The starting design was a 70-residue minibinder modelled against a CG-1 domain-containing protein from rosids. All structures and binding effects described here were computed estimates that await experimental confirmation.

Target: MESTFLDGLVGSEIHGFHTLRDLDVPSIMEESRTRWLRPNEIHAMLCNHKYFTINVKPVNLPIGGTIILFDRKMLRNFRKDGHNWKKKKDGKTVKEAHEHLKVGDAERIHVYYAHGQDNPTFVRRCYWLLDKTLEHIVLVHYRETRELQGSPATPVNSHSSSVSDQSGPWLLSEESDSGAAHAYYAGKKDLGSSDSSTVINHEIRLHELNTLEWDEL

Starting binder: QAHLSLKPEVVREMKAYLRRHVGELIPQAQREVRRLIRRNKRRGRSQEVILMWALLFVVREREKQQAAAQ

The predicted pose of the binder on its target:
């Protein structure tokens, strides 16, 4: 066991509450541009907040697809994000719908959502845990949903969008999990494909892998 | 804007883990790590995404090799 620090990232620590390994965090970081997160994804992110940068400064006009984590003890006004959200009748208070999301068979997450005043298909969702020891960590997700909804309760994210990409584990799980198959493909394709000057020294390249400059990624 | 990102110390630990352990994999797996990194760079994926994919792959390969040694 080289580092217990990474265990929550690559292993299971919480039974019934997925680790980040089970959720393919790279897929979440990319797919948030085009879908809402599922309740189990949100729960895992909030429970594992120690791996992610927590924003403590005011934000301005986050674009659709943006996810931001806040600590509301450090930034109480995280909702003041530069966007003009639809207001209640008083003209001052942002109109937010509120519900609880289940993870497993228990309610575990608060969600509050608002719609843009001038663009009702632009939506902000704010999530935090019902667990009071972690309720100060907030996950905020902005999306332009493009489809005109007849009702705020129309759950585009709860049925179709929450299922579509999770059923196909991201590219890594199919390529690296079937590593034997990819290994024989990669070995053959890597060696013969594109650069004749490097084709004949693949053993040298294997030794150089141990000195790979990770900072250049 | 402050879109979802890993803490710098997490990135450092991921890099340190990879630096320490990639050379311990069988040659085919080492080639797969290199191919995975290059492919994701060509697709314009961020450093954090690339490191996460590489980390998950290497951890899994180490588990397979440890199980095979028993």
């Amino acid at each position: 066991m080289e580092s217990t620090f990474l265990d929550g990232l690559v292993g299971s620590e919480i039974h019934g509450f997925h680790t980040l390994r089970d959720l393919d965090v790279p897929s979440i970081m990319e797919e948030s541009r085009t879908r809402w997160l599922r309740p189990n994804e949100i729960h895992a992110m909030l429970c594992n907040h120690k791996y992610f940068t927590i924003n403590v400064k005011p934000v301005n006009l986050p674009i659709g697809g943006t996810i931001i984590l806040f600590d509301r003890k450090m930034l109480r006004n995280f909702r003041k994000d530069g966007h003009n959200w639809k207001k209640k009748k008083d003209g001052k208070t942002v109109k937010e719908a509120h519900e609880h999301l289940k993870v497993g068979d228990a309610e575990r997450i608060h969600v509050y959502y608002a719609h843009g005043q001038d663009n009702p298909t632009f939506v902000r969702r704010c999530y935090w845990l019902l667990d009071k020891t972690l309720e100060h960590i907030v996950l905020v997700h902005y999306r332009e949903t493009r489809e005109l909804q007849g009702s705020p309760a129309t759950p585009v994210n709860s049925h179709s969008s929450s299922v579509s990409d999770q059923s196909g584990p991201w590219l890594l799980s199919e390529e690296s999990d079937s590593g034997a198959a990819h290994a024989y493909y990669a070995g053959k394709k890597d060696l013969g494909s594109s650069d004749s000057s490097t084709v004949i020294n693949h053993e040298i390249r294997l030794h150089e892998l141990n000195t790979l400059e990770w900072d250049e990624l | 804007q402050a879109h979802l990102s890993l803490k710098p110390e997490v990135v450092r630990e991921m890099k340190a883990y990879l630096r320490r352990h990639v050379g311990e994999l069988i040659p085919q797996a080492q080639r797969e790590v290199r191919r995975l990194i290059r492919r994701n760079k060509r697709r314009g994926r961020s450093q954090e995404v690339i490191l996460m994919w590489a980390l998950l792959f290497v951890v899994r390969e180490r588990e397979k090799q440890q199980a095979a040694a028993q």

The binder's extended N-terminus formed backbone hydrogen bonds with target Y51, T53 and I67, and its three helices followed. Helix 1 lay against target F5, L6, L9 and W214, and helix 2 reached target L209, W214 and L217. Helix 3 spanned target R21 to E30 and also touched target V10 and L217. Each variant was made from, and compared with, the best design so far, termed the reference. Mutated positions belong to the binder.

The variant carrying L55->H and F57->I was predicted to lower affinity. In helix 3, L55 had packed on target V10, whereas histidine met target F5 in a shifted pose. Position 57 had no stable contact in either form. A polar ring may have suited this hydrophobic patch poorly, although the mutations were not separated.

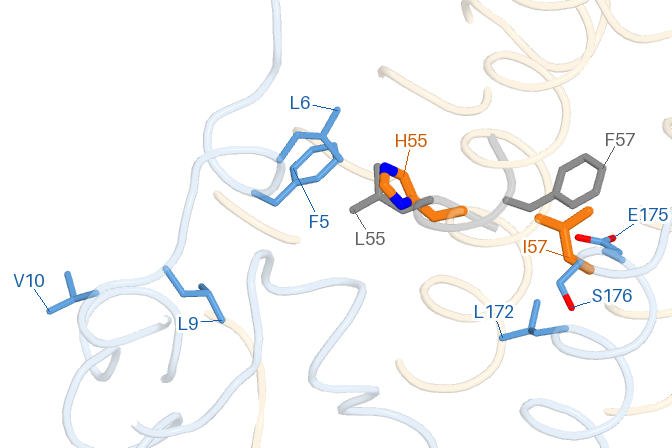
L55->H and F57->I near target F5, L6, L9 and V10, with old side chains in gray, new ones in orange and target residues in blue. Throughout, dashed lines are the polar contacts of just the one model drawn; the description keeps to bonds found in a majority of the models.

With R35->Q, M52->A and W53->R, the binder matched the reference in predicted binding. Alanine at 52 kept target P26 but lost V25. Arginine at 53 also stayed on target P26, adding a hydrogen bond to S27 and a salt bridge with E30, which may have offset the lost packing. Position 35 remained outside the interface.

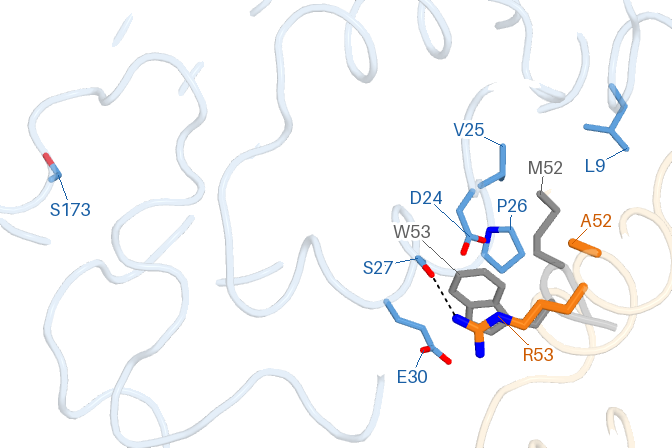
W53->R and M52->A near target V25, P26, S27 and E30.

When R19->K, G23->E and R34->E were introduced, modelled binding stayed about the same. K19 remained on target W214 and paired with target D215, and E23 hydrogen-bonded to target N210. Position 34, in helix 2, exchanged packing on target L209 for a salt bridge with R205. Exposed polar contacts compete with water, which could explain the lack of gain.

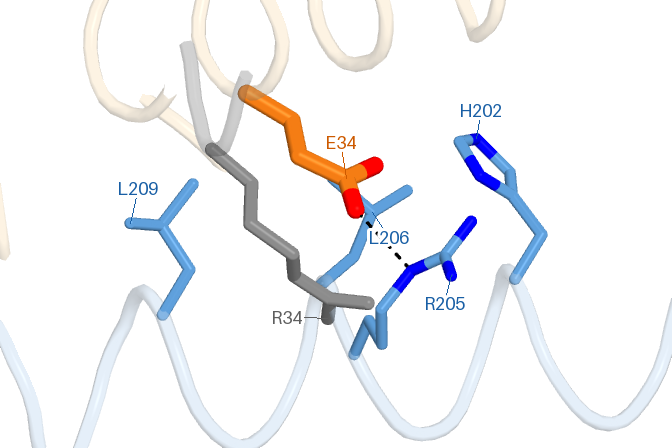
R34->E near target R205, L206 and L209.

The combination of G23->A and I50->A was computed to preserve affinity. Position 23 lost a marginal contact with target N210, and position 50 lost its packing on target L217. Neither contact appeared essential in this pose.

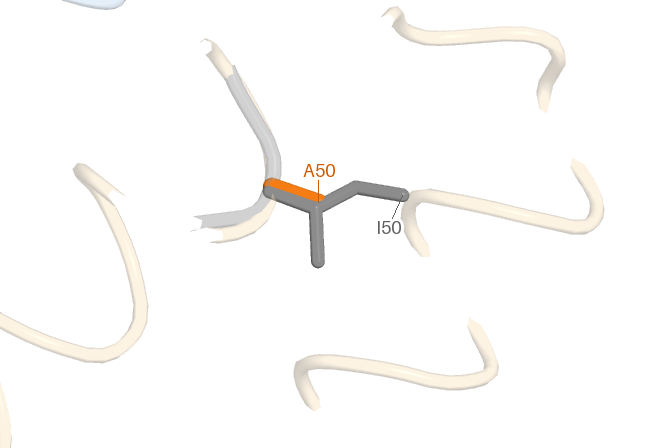
I50->A, with the old binder laid onto the new pose and no target residue close enough to draw.

A binder bearing I26->P and L56->F outperformed the reference in predicted binding and replaced it. L56 had packed only on target R21, whereas phenylalanine also reached target L9, V10 and P26 as the pose shifted. The larger ring plausibly filled a hydrophobic gap beside helix 3. Loop position 26 made no stable contact, but an effect of proline on backbone shape could not be excluded.

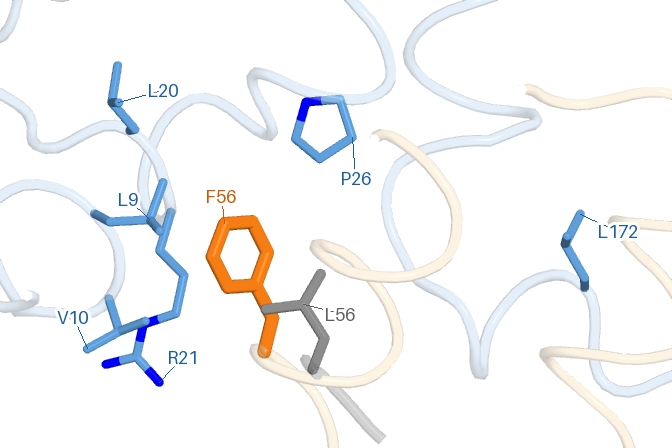
L56->F near target L9, V10, R21 and P26.

Introducing V49->M, F56->V and R60->K greatly weakened predicted binding. Valine at 56 retained only target R21, M49 kept target P26 but lost E30, and K60 only grazed target R21. The result was consistent with a need for bulk at 56, though all three mutations reduced contact.

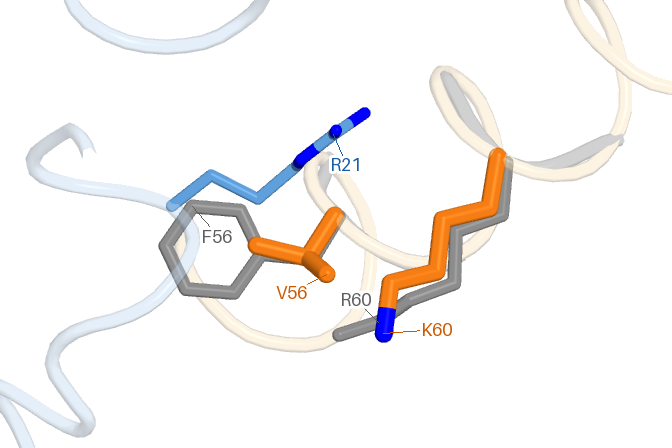
F56->V and R60->K near target R21, with the old binder laid onto the new pose.

The K7->R and V49->A variant was classed as affinity-preserving in the model. Arginine reproduced the lysine's contacts with target K50, Y51 and F52, as expected of a similarly long, basic side chain. Alanine at 49 gave up most of the packing on target P26 and E30, suggesting that this position contributed little.

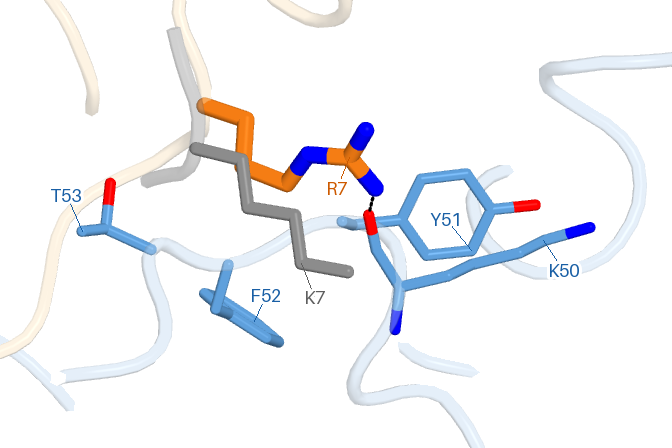
K7->R near target K50, Y51, F52 and T53.

Carrying R35->K and L51->V, the binder fell short of the reference in computed binding. Position 35 again had no stable contact, while the shorter valine at 51 scarcely reached target L217. The pose shifted, and binder W53 lost its hydrogen bond to target D24. Reduced hydrophobic reach from helix 3 was a possible cause.

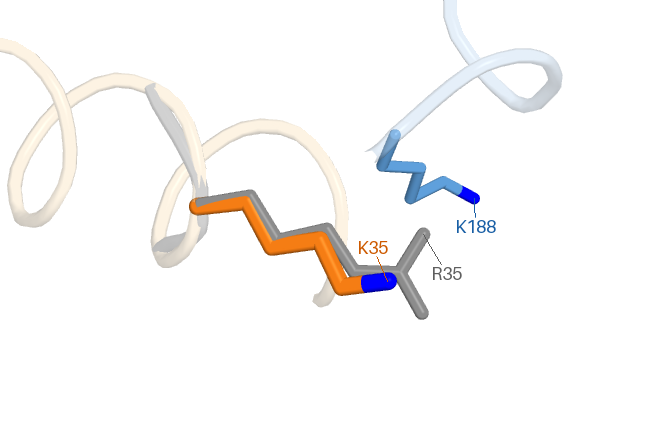
R35->K near target K188, with the old binder laid onto the new pose.

Once L55->E, R60->T and E63->D were introduced, predicted binding weakened. Position 55 traded packing on target L9 and V10 for contact and a hydrogen bond with target S3. T60 and D63 both lost target R21, removing a like-charge contact but also a salt bridge. As with histidine, a polar residue at 55 may have been a poor fit.

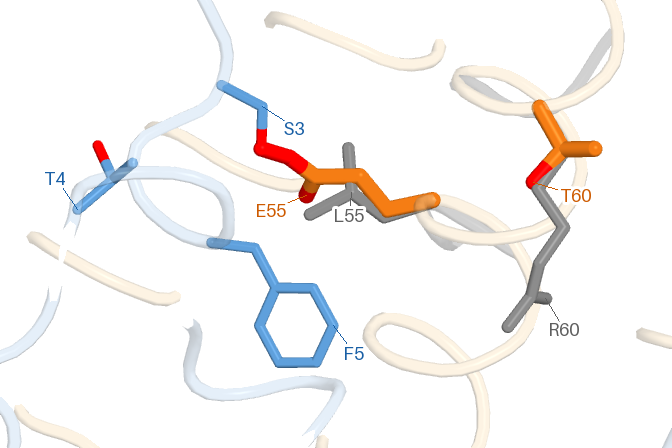
L55->E and R60->T near target S3, T4 and F5, with the old binder laid onto the new pose.

The variant combining L6->Y, W53->F and E63->Y was predicted to lower affinity sharply. Binder Y6 added contact with target V25, but F53 kept only target P26, losing S27 and the hydrogen bond to D24. Y63 could not form the salt bridge with target R21. These polar losses or crowding by the larger Y6 could have been responsible.

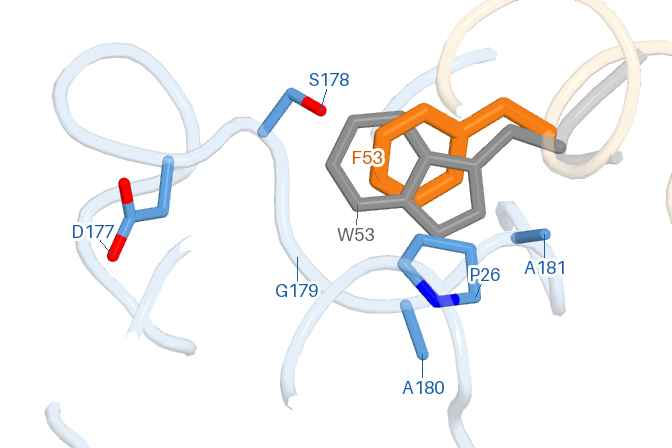
W53->F near target P26 and D177 to A181, with the old binder laid onto the new pose.

With L18->M and K41->P, the binder equalled the reference in modelled binding. M18 no longer packed on target W214, and P41 lost the salt bridge with target E216 and merely brushed Y184. Binder L51 also left target L217, so that contact alone was unlikely to explain the earlier result with V51. The contacts did not reveal why these losses were tolerated.

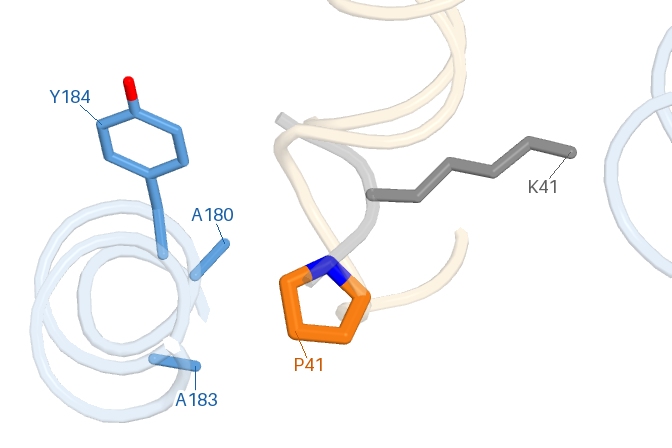
K41->P near target A180, A183 and Y184, with the old binder laid onto the new pose.

When S46->P, Q47->N and L55->V were introduced, predicted binding improved, and this variant became the reference. Position 46, just before helix 3, stayed marginally in touch with target E30. Position 47 moved from target L217 to L209, and position 55 from target L9 and V10 to F5. Unlike histidine, valine offered that ring a purely nonpolar partner, while proline may have steadied the start of the helix. The pose shifted, and no mutation could be credited alone.

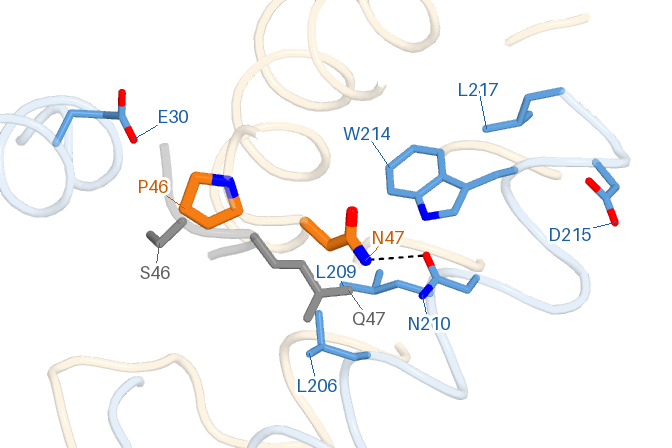
Q47->N and S46->P near target E30, L209 and L217.

The E32->N and F57->M pair was estimated to leave affinity essentially unchanged. Neither position contacted the target stably, before or after. Elsewhere, binder R34 lost target L217 while binder K15 gained a hydrogen bond to it, suggesting that contacts near the target's C-terminus were interchangeable.

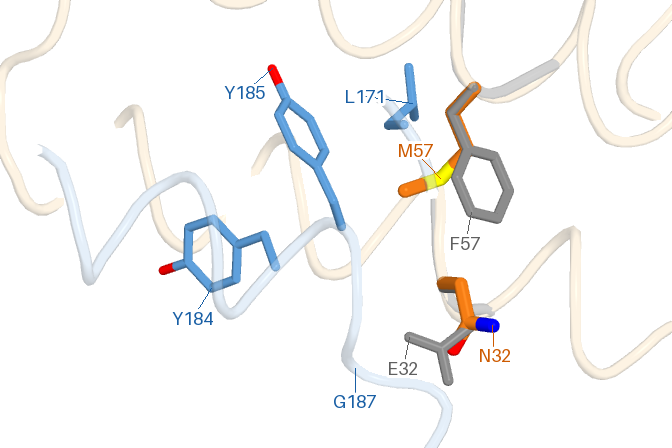
F57->M and E32->N near target L171, Y184 and Y185, with the old binder laid onto the new pose.

A binder with H3->Y and R34->K fell far below the reference in predicted binding. H3 had packed on target T66 and I67 and hydrogen-bonded to the I67 backbone. Tyrosine packed on target T66 and I68 and bonded to I67 through its own backbone, while binder Q1 and A2 lost their packing on target N60 and N55. K34 moved from target L217 to L209. Since R34 had lost L217 harmlessly in the preceding variant, a disturbed binder N-terminus was the likelier cause.

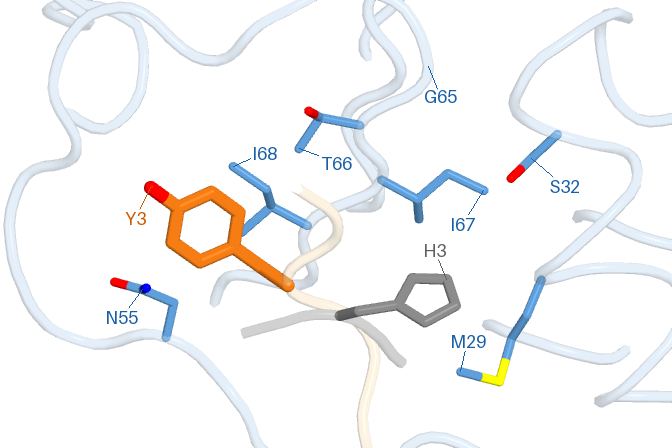
H3->Y near target N55, T66, I67 and I68.

Introducing Q1->M and R60->W weakened computed binding. Q1 had packed on target V59, N60 and S197, with hydrogen bonds to N60, S197 and T198, whereas methionine only packed on target P62. W60 removed a like-charge pairing but hardly touched target R21. The lost N-terminal hydrogen bonds offered a plausible explanation.

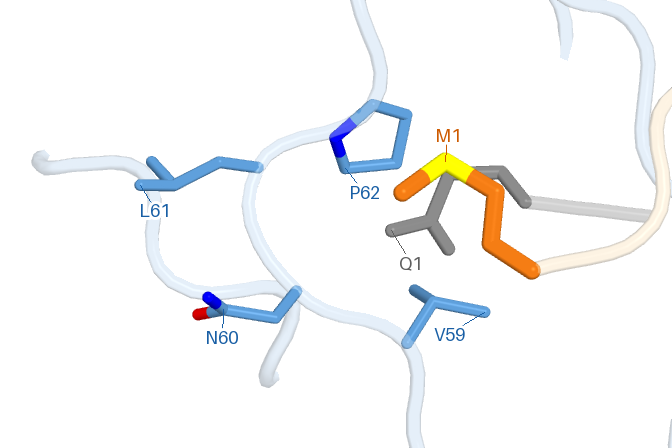
Q1->M near target V59, N60 and P62, with the old binder laid onto the new pose.

The best design overall carried I26->P, S46->P, Q47->N, L55->V and L56->F. Its predicted binding was far better than that of the starting design, and its interface was modelled with confidence.

Final binder: QAHLSLKPEVVREMKAYLRRHVGELPPQAQREVRRLIRRNKRRGRPNEVILMWAVFFVVREREKQQAAAQ

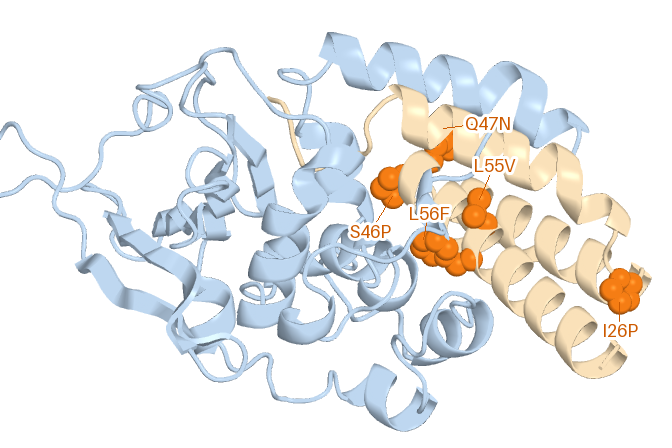
The final complex, with the target in pale blue, the binder in pale orange and side chains that differ from the start as orange spheres.

Taken together, the predictions favored an extended binder N-terminus hydrogen-bonded along target Y51, T53 and I67, with polar Q1 and H3, hydrophobic L4 and L6, and a long basic residue at 7. In helix 3, they favored an aromatic at 56 against target R21 and P26, a nonpolar residue at 55 by target F5, and leucine at 51 against target L209 and W214. Tryptophan or arginine suited position 53 near target P26 and E30, and glutamate at 63 supplied a salt bridge to target R21. Positions 32 and 57 lay outside the interface, and extra salt bridges at the periphery brought no predicted gain.

The changes to avoid, each inferred from variants with several mutations, were polar residues at 55, smaller side chains at 51 or 56, methionine at 1, tyrosine at 3 or 6, and loss of E63. Despite its like charge with target R21, binder R60 was never replaced without a drop in predicted binding.